Nanobody mutations against a DUF4307 domain

The starting design is a nanobody that lays its CDR3 loop along a strand of the target, a DUF4307 domain-containing protein from Actinomycetota, with CDR1 and CDR2 resting alongside. All structures and outcomes here are computed, and none is measured.

Target sequence: MSQDKSQFDFNDRYGIKPARTWVRYAAVTAVLGAAWLLWAGLHHAQPALRSELISFITQDPRNPEIRYSIYREDGSQKVICTLAARDFDMNVVGQIEDTIEAGAKDVQRVISIPTRADAVNVGIERCRLIP

Starting nanobody: QVQLVESGGGLVQAGGSLRLSCAASGRTDSINFRGWFRQAPGKEREFVAAIGVRSGGTYYADSVKGRFTISRDNAKNTVYLQMNSLKPEDTAVYYCAANDKGIEYGDEASGYDYWGQGTQVTVSS

Predicted structure:
Amino acid sequence: MSQDKSQFDFNDRYGIKPARTWVRYAAVTAVLGAAWLLWAGLHHAQPALRSELISFITQDPRNPEIRYSIYREDGSQKVICTLAARDFDMNVVGQIEDTIEAGAKDVQRVISIPTRADAVNVGIERCRLIP
Amino acid sequence: QVQLVESGGGLVQAGGSLRLSCAASGRTDSINFRGWFRQAPGKEREFVAAIGVRSGGTYYADSVKGRFTISRDNAKNTVYLQMNSLKPEDTAVYYCAANDKGIEYGDEASGYDYWGQGTQVTVSS
């Protein structure tokens, strides 16, 4: 009897909260964190617009060619891709914006990029949807 | 300013071969891409093949890859399409085309500035 009361009083004196209260806060935080990670993963797993470099040719270094593709979830949206050709020092020596009209969801393009100096590399800088 | 003339079309049996030619004349020094398109009756014009005339890069529609070969002779300003293992579904009017910027796979006319008159290819079963 008195030892149970003393044990009970020690817990109150130290201000120790039941472990279940802290476990509940930890569980809620873990669920919210997991939900946020799932939400972030789903946003990255199926983006509305994807782009991929397939190949490039710099055999004529003043007119390099790039072959690239895009995938868009909504074919009614236009896509603009910024394409850049770079020299050996990684300076941009040519840049164009390629507009892909509304249409197919999967589109492959081959583009020639005129440059002001010899290019050794061509790539996709970015692509965006246009409402 | 640029004229394109196709030749080499005709009638051929399934499994046969044809070679199409596209000669260019005029001011061709700005042309970066030459290509072939085709249009069957009642269908939209579709991309067949293209070549970067300065780069030598070749590009094909999936329906013809492995059967058709595009090539060039820059000295004659001529582009060729060697069509092997022909099928009845290859029956169409074949057009050559040229542009200075680029091509799009699966788009029948995007970005091409100059077109030939067309040559008929008929593949009998």

Numbering runs sequentially along each chain, without an antibody scheme. Binder K101, I103 and Y105 pair backbone to backbone with target S112, V110 and Q108, while binder E104 forms a salt bridge with target R109. In CDR1, F33 lies against target E65 and V110 to S112. In CDR2, S55 and Y59 hydrogen-bond to target E65, and R54 touches target N63. Each trial mutates the working design, the best binder so far.

1. How does E104Q + Y105L, in CDR3, change binding? Result: It greatly boosts predicted binding, and the variant becomes the working design. Q104 trades the salt bridge with target R109 for a hydrogen bond and still packs against target V107 and R109. L105 keeps tyrosine's contacts with target R67, Q108 and V110, including the backbone bond. Binder S55 and Y59 gain packing on target I57 and E65, respectively. The smaller leucine may let the binder settle closer, but neither mutation is tested alone.

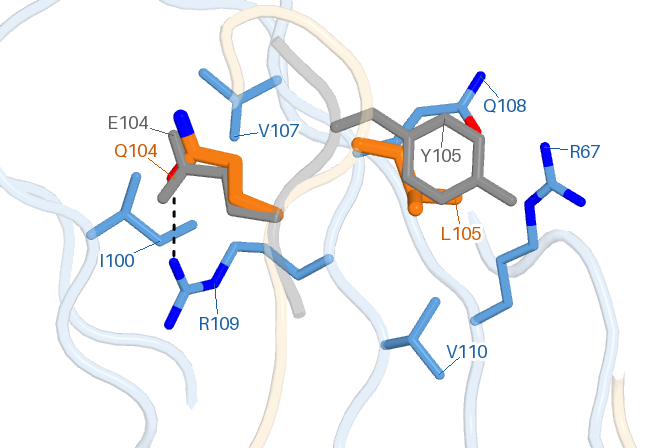
E104Q + Y105L near target R67 and V107 to V110, with old side chains gray, new ones orange and target residues blue. Only one of the repeated predictions is pictured each time, with dashes for its possible hydrogen bonds; some don't hold up in repeat predictions, and the text doesn't count them.

2. Does S55G + L105Y, in CDR2 and CDR3, damage binding? Result: It doesn't; predicted binding is stable, and the working design stays. Serine's packing on target I57 and E65 goes, but the backbones of binder G55, G56 and G57 now hydrogen-bond to E65. Meanwhile, position 105 loses target V110 and binder Y59 loses target R67. Gains and losses may cancel.

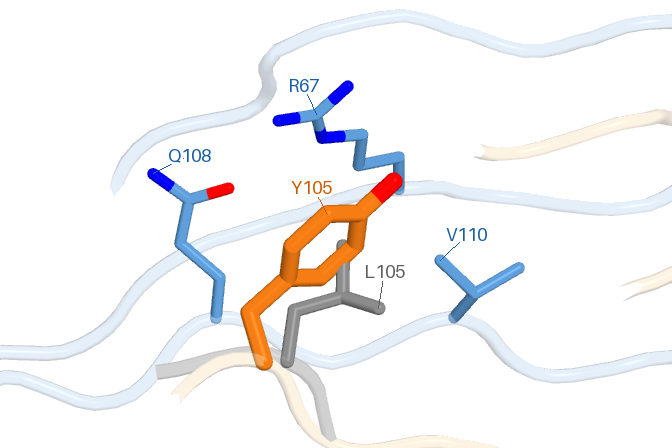
L105Y beside target R67, Q108 and V110.

3. Which binds more tightly, the working design or its CDR2 variant R54P + Y59F? Result: The working design, by a wide predicted margin. The model cannot place the variant reliably. Phenylalanine lacks the hydroxyl that Y59 offers target E65, while proline replaces the arginine touching target N63 and constrains the loop. Either could be responsible.

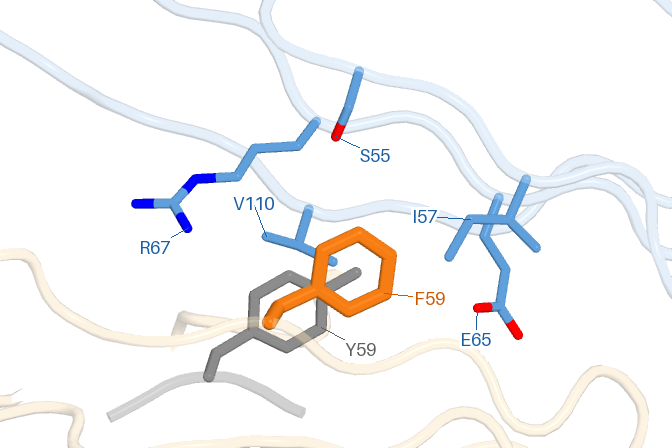
Y59F near target E65, R67 and V110.

4. Would R54T + G57L, both in CDR2, be a step backward? Result: Yes, predicted binding worsens sharply, and the pair is dropped. No dependable placement emerges. Threonine may not reach target N63 as arginine does, and leucine adds bulk where G57 only grazes target I57 and E65, possibly crowding the loop.

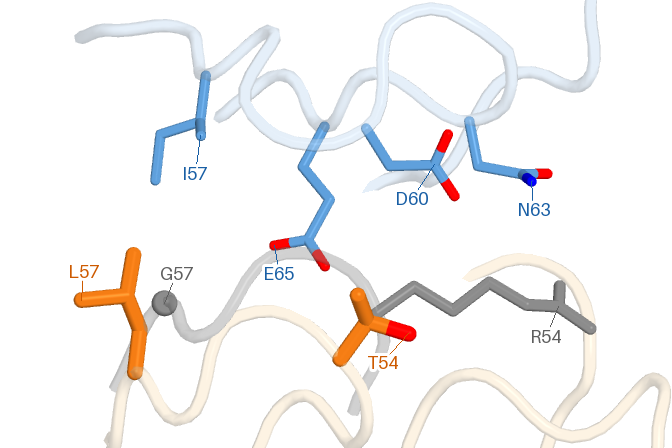
R54T + G57L near target I57, D60, N63 and E65.

5. What does G57D + G102S, in CDR2 and CDR3, do to binding? Result: It severely erodes predicted binding and is discarded. The variant's position on the target is uncertain. Aspartate would put a negative charge near target E65, and serine adds a side chain where G102 skims target V110 and I111. Both sites may need glycine's small size or flexibility.

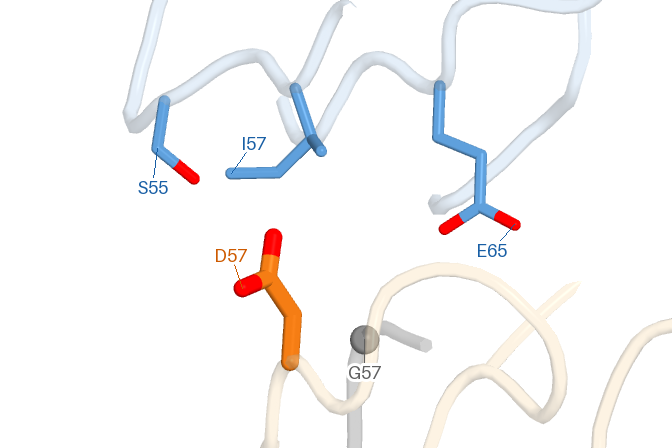
G57D near target I57 and E65.

6. Does N32W + S55N, in CDR1 and CDR2, harm binding? Result: It does; predicted binding suffers badly, so neither is kept. The model finds no convincing arrangement. Tryptophan may be too large where N32 rests on target S112, and asparagine may not reproduce serine's hydrogen bond to target E65.

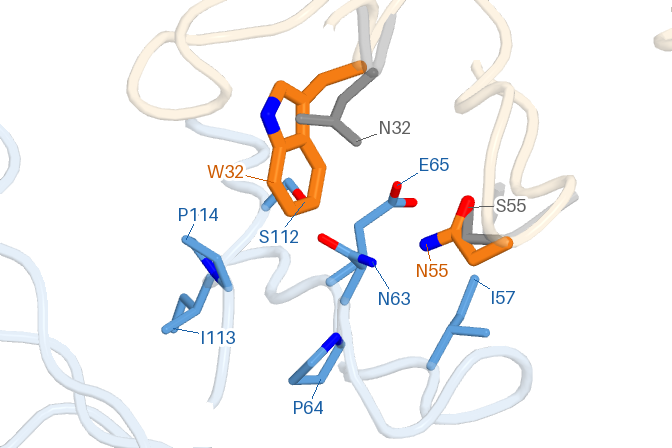
N32W + S55N overlaid near target N63, E65 and S112.

7. Is R54Y + I103V, in CDR2 and CDR3, a tighter binder than the working design? Result: No, the working design is predicted to be far tighter and remains. The variant has no trustworthy docking. Valine offers less surface to target V110 than isoleucine, and tyrosine replaces the flexible arginine at target N63. Their effects cannot be separated.

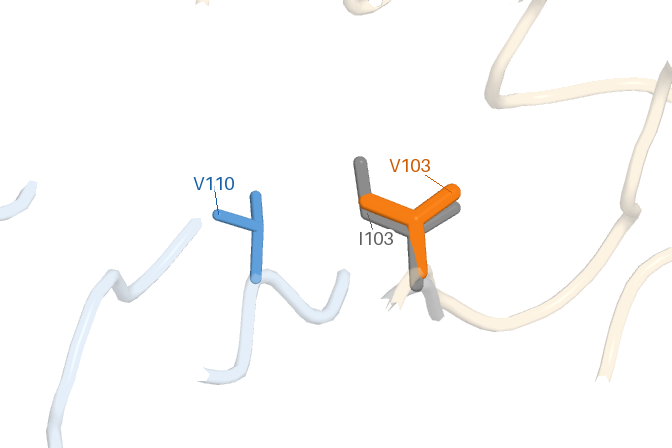
I103V beside target V110.

8. Would N32Y + L105Y, in CDR1 and CDR3, set the binder back? Result: Yes, modelled binding is much worse, and the pair is rejected. The binder shifts. Y32 reaches beyond target S112 to N63 and E65, hydrogen-bonding to the N63 backbone. Y105 abandons the backbone bond with target Q108 and lies on target R109 and I111. A new salt bridge from binder E108 to target R109 does not compensate. Since L105Y is tolerated in trial 2, bulk at position 32 is the likelier cause.

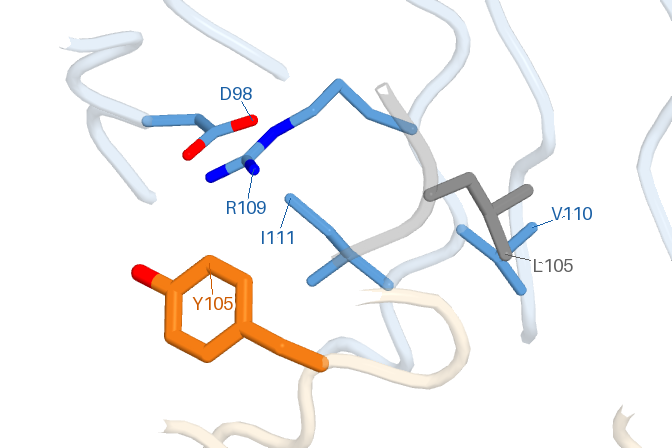
L105Y overlaid near target R109, V110 and I111.

9. How does S55G + N99S, in CDR2 and CDR3, affect binding? Result: It boosts predicted binding, and this becomes the working design. As in trial 2, the backbones of binder G55 to G57 engage target E65, plausibly because backbone NH groups suit a carboxylate. Binder K101 loses its bond to target S112, and binder Y59 and L105 lose some packing. Position 99 makes no steady target contact before or after, so any contribution is probably indirect.

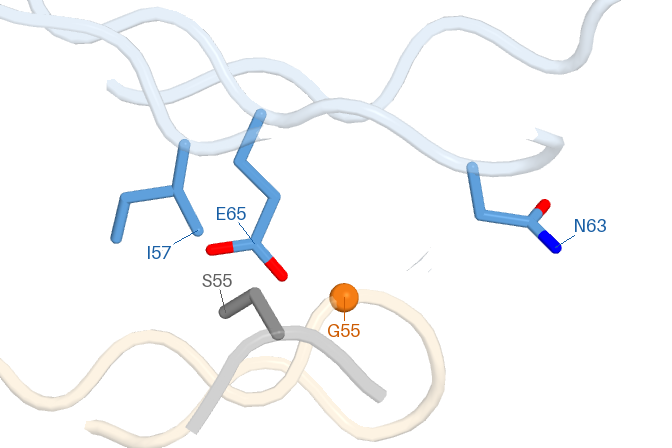
S55G near target I57, N63 and E65.

10. Does Y59F + G102R, in CDR2 and CDR3, weaken binding? Result: It does, heavily, in the prediction, and both are dropped. The complex cannot be modelled with confidence. The hydroxyl bond to target E65 is again removed, and arginine brings bulk and like charge near target R109. Both Y59F variants fare poorly, which suggests the hydroxyl matters, though each carries another mutation.

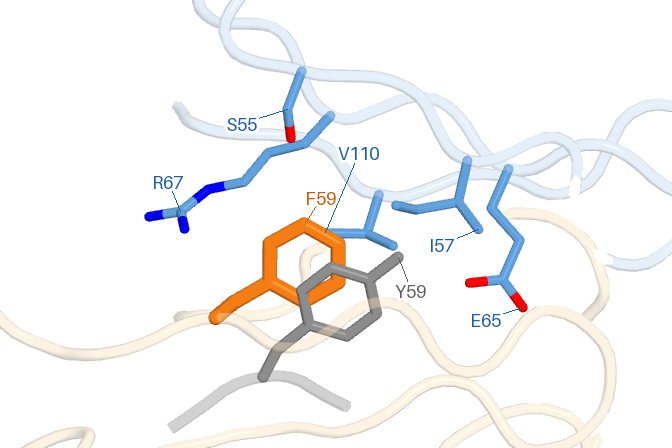
Y59F beside target I57, E65 and R67.

11. Which holds the target more tightly, the working design or its CDR3 variant I103T + L105I? Result: The working design is predicted to, by far, and it stays. T103 moves from target V110 to I96, and I105 moves from target R67 and V110 to R109. Both lose their backbone bonds, and binder Q104 lets go of target R109. Threonine's polarity or isoleucine's different branching may unseat the paired strand.

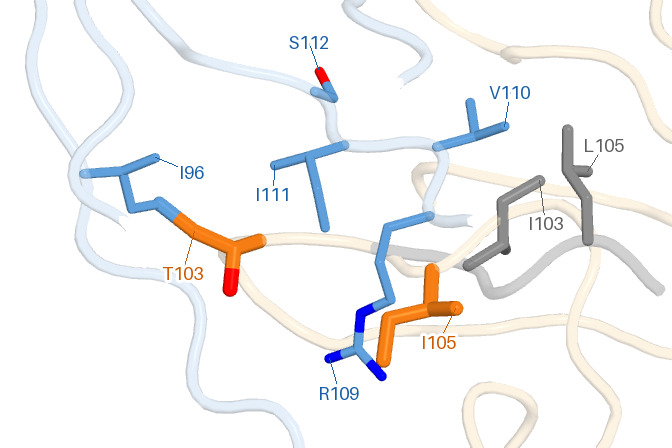
I103T + L105I overlaid near target I96, R109 and V110.

12. Would R54A + Q104F, in CDR2 and CDR3, be a step backward? Result: Yes, a large one in predicted binding, so it is set aside. No reliable binding mode appears. Alanine removes most of the side chain touching target N63, and phenylalanine cannot make glutamine's hydrogen bond to target R109. Every R54 replacement has fared badly, though never on its own.

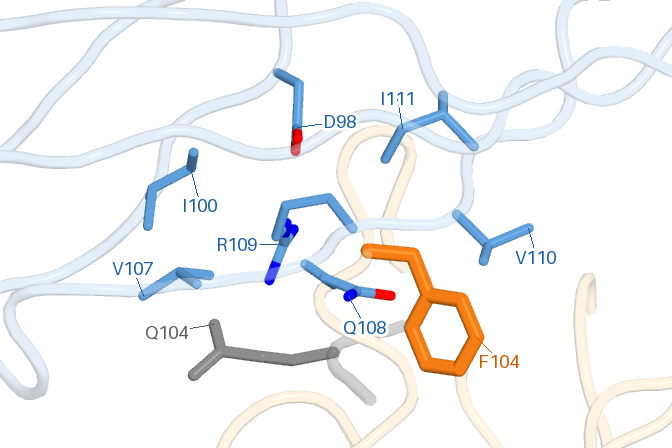
Q104F overlaid near target V107 and R109.

13. What does N32D + G55Y, in CDR1 and CDR2, do to binding? Result: It leaves predicted binding about as is, and the working design stands. D32, similar in size to asparagine, still rests on target S112. Y55 gives up the backbone bond to target E65 but packs on the target loop at Q59 and D60. That may offset the further hydrogen bonds lost at binder G56 and Q104.

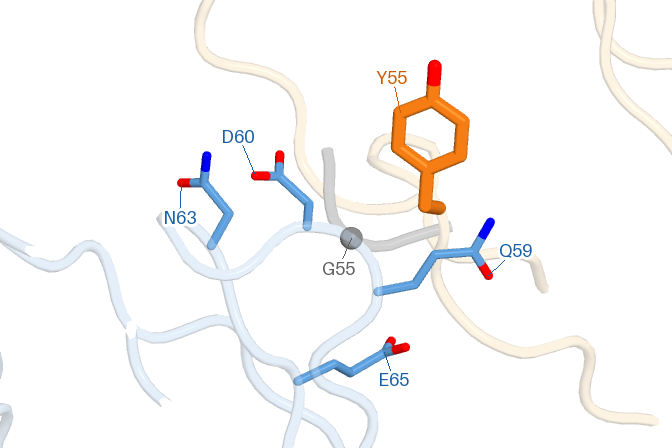
G55Y near target Q59, D60 and E65.

14. Does I103F + A109G, in CDR3, damage binding? Result: It doesn't; predicted binding improves, and the variant becomes the working design. F103 keeps isoleucine's backbone bond and packing with target V110, perhaps covering that nonpolar side chain better. Binder K101 regains its backbone bond with target S112, and binder L105 again packs on target Q108. Binder position 109 has no steady target contact either way, though glycine could relax the loop, so the credit is unresolved.

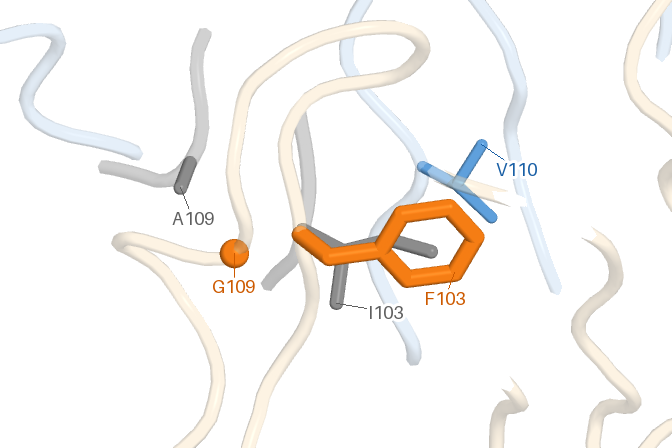
I103F + A109G, shown with target V110.

15. Which binds more tightly, the working design or its CDR2 variant G52D + G56A? Result: The working design, by a large predicted margin, so it is retained. Where G52 scarcely meets target E65, D52 presses a like charge against it. A56 only brushes target Q59, and the backbone bonds from binder positions 55 and 56 to E65 disappear. Repulsion and an altered loop shape are both plausible causes.

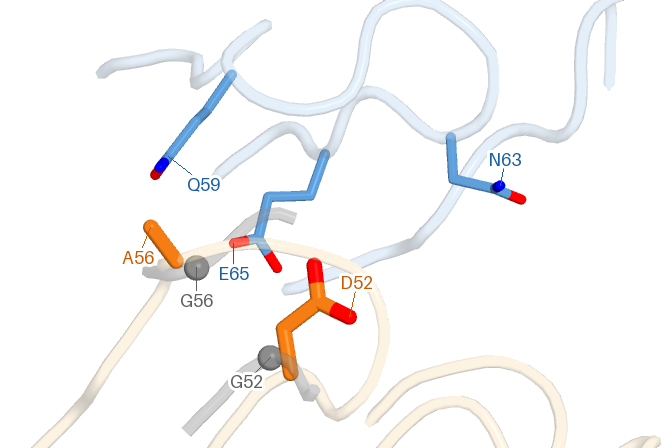
G52D + G56A near target Q59, N63 and E65.

The best design comes from trial 14 and carries S55G + N99S + I103F + E104Q + Y105L + A109G. Its interface is modelled with confidence, and it is predicted to bind far better than the start.

Final nanobody: QVQLVESGGGLVQAGGSLRLSCAASGRTDSINFRGWFRQAPGKEREFVAAIGVRGGGTYYADSVKGRFTISRDNAKNTVYLQMNSLKPEDTAVYYCAASDKGFQLGDEGSGYDYWGQGTQVTVSS

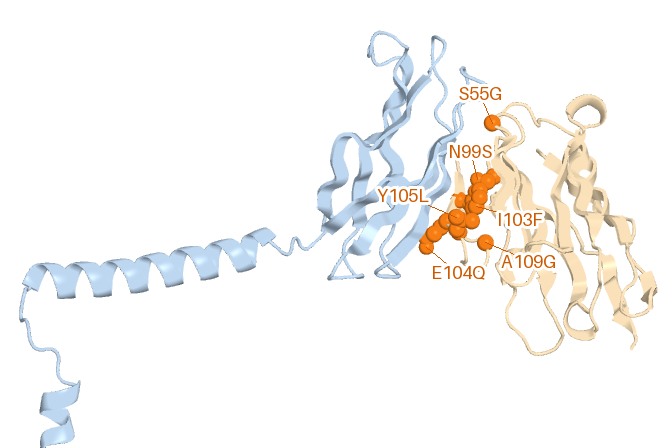
The final complex, with the target pale blue, the binder pale orange and side chains that differ from the start as orange spheres.

The predictions favor a CDR3 that pairs its backbone with target Q108, V110 and S112 through binder positions 105, 103 and 101. Target V110 suits nonpolar neighbors, here F33, Y59, F103 and L105, while a neutral hydrogen-bonding Q104 serves target R109. Target E65 suits hydrogen-bond donors, supplied by the Y59 hydroxyl and the backbone of glycines 55 to 57, although position 55 also tolerates tyrosine. The predictions also favor keeping R54 at target N63, a modest side chain at binder position 32 and glycine at 102.

They disfavor acidic side chains near target E65, aromatic bulk at binder position 32, smaller or polar residues at 103, and losing the hydrogen-bonding groups at 59 and 104. Because every trial pairs mutations, these preferences for individual positions remain inferences.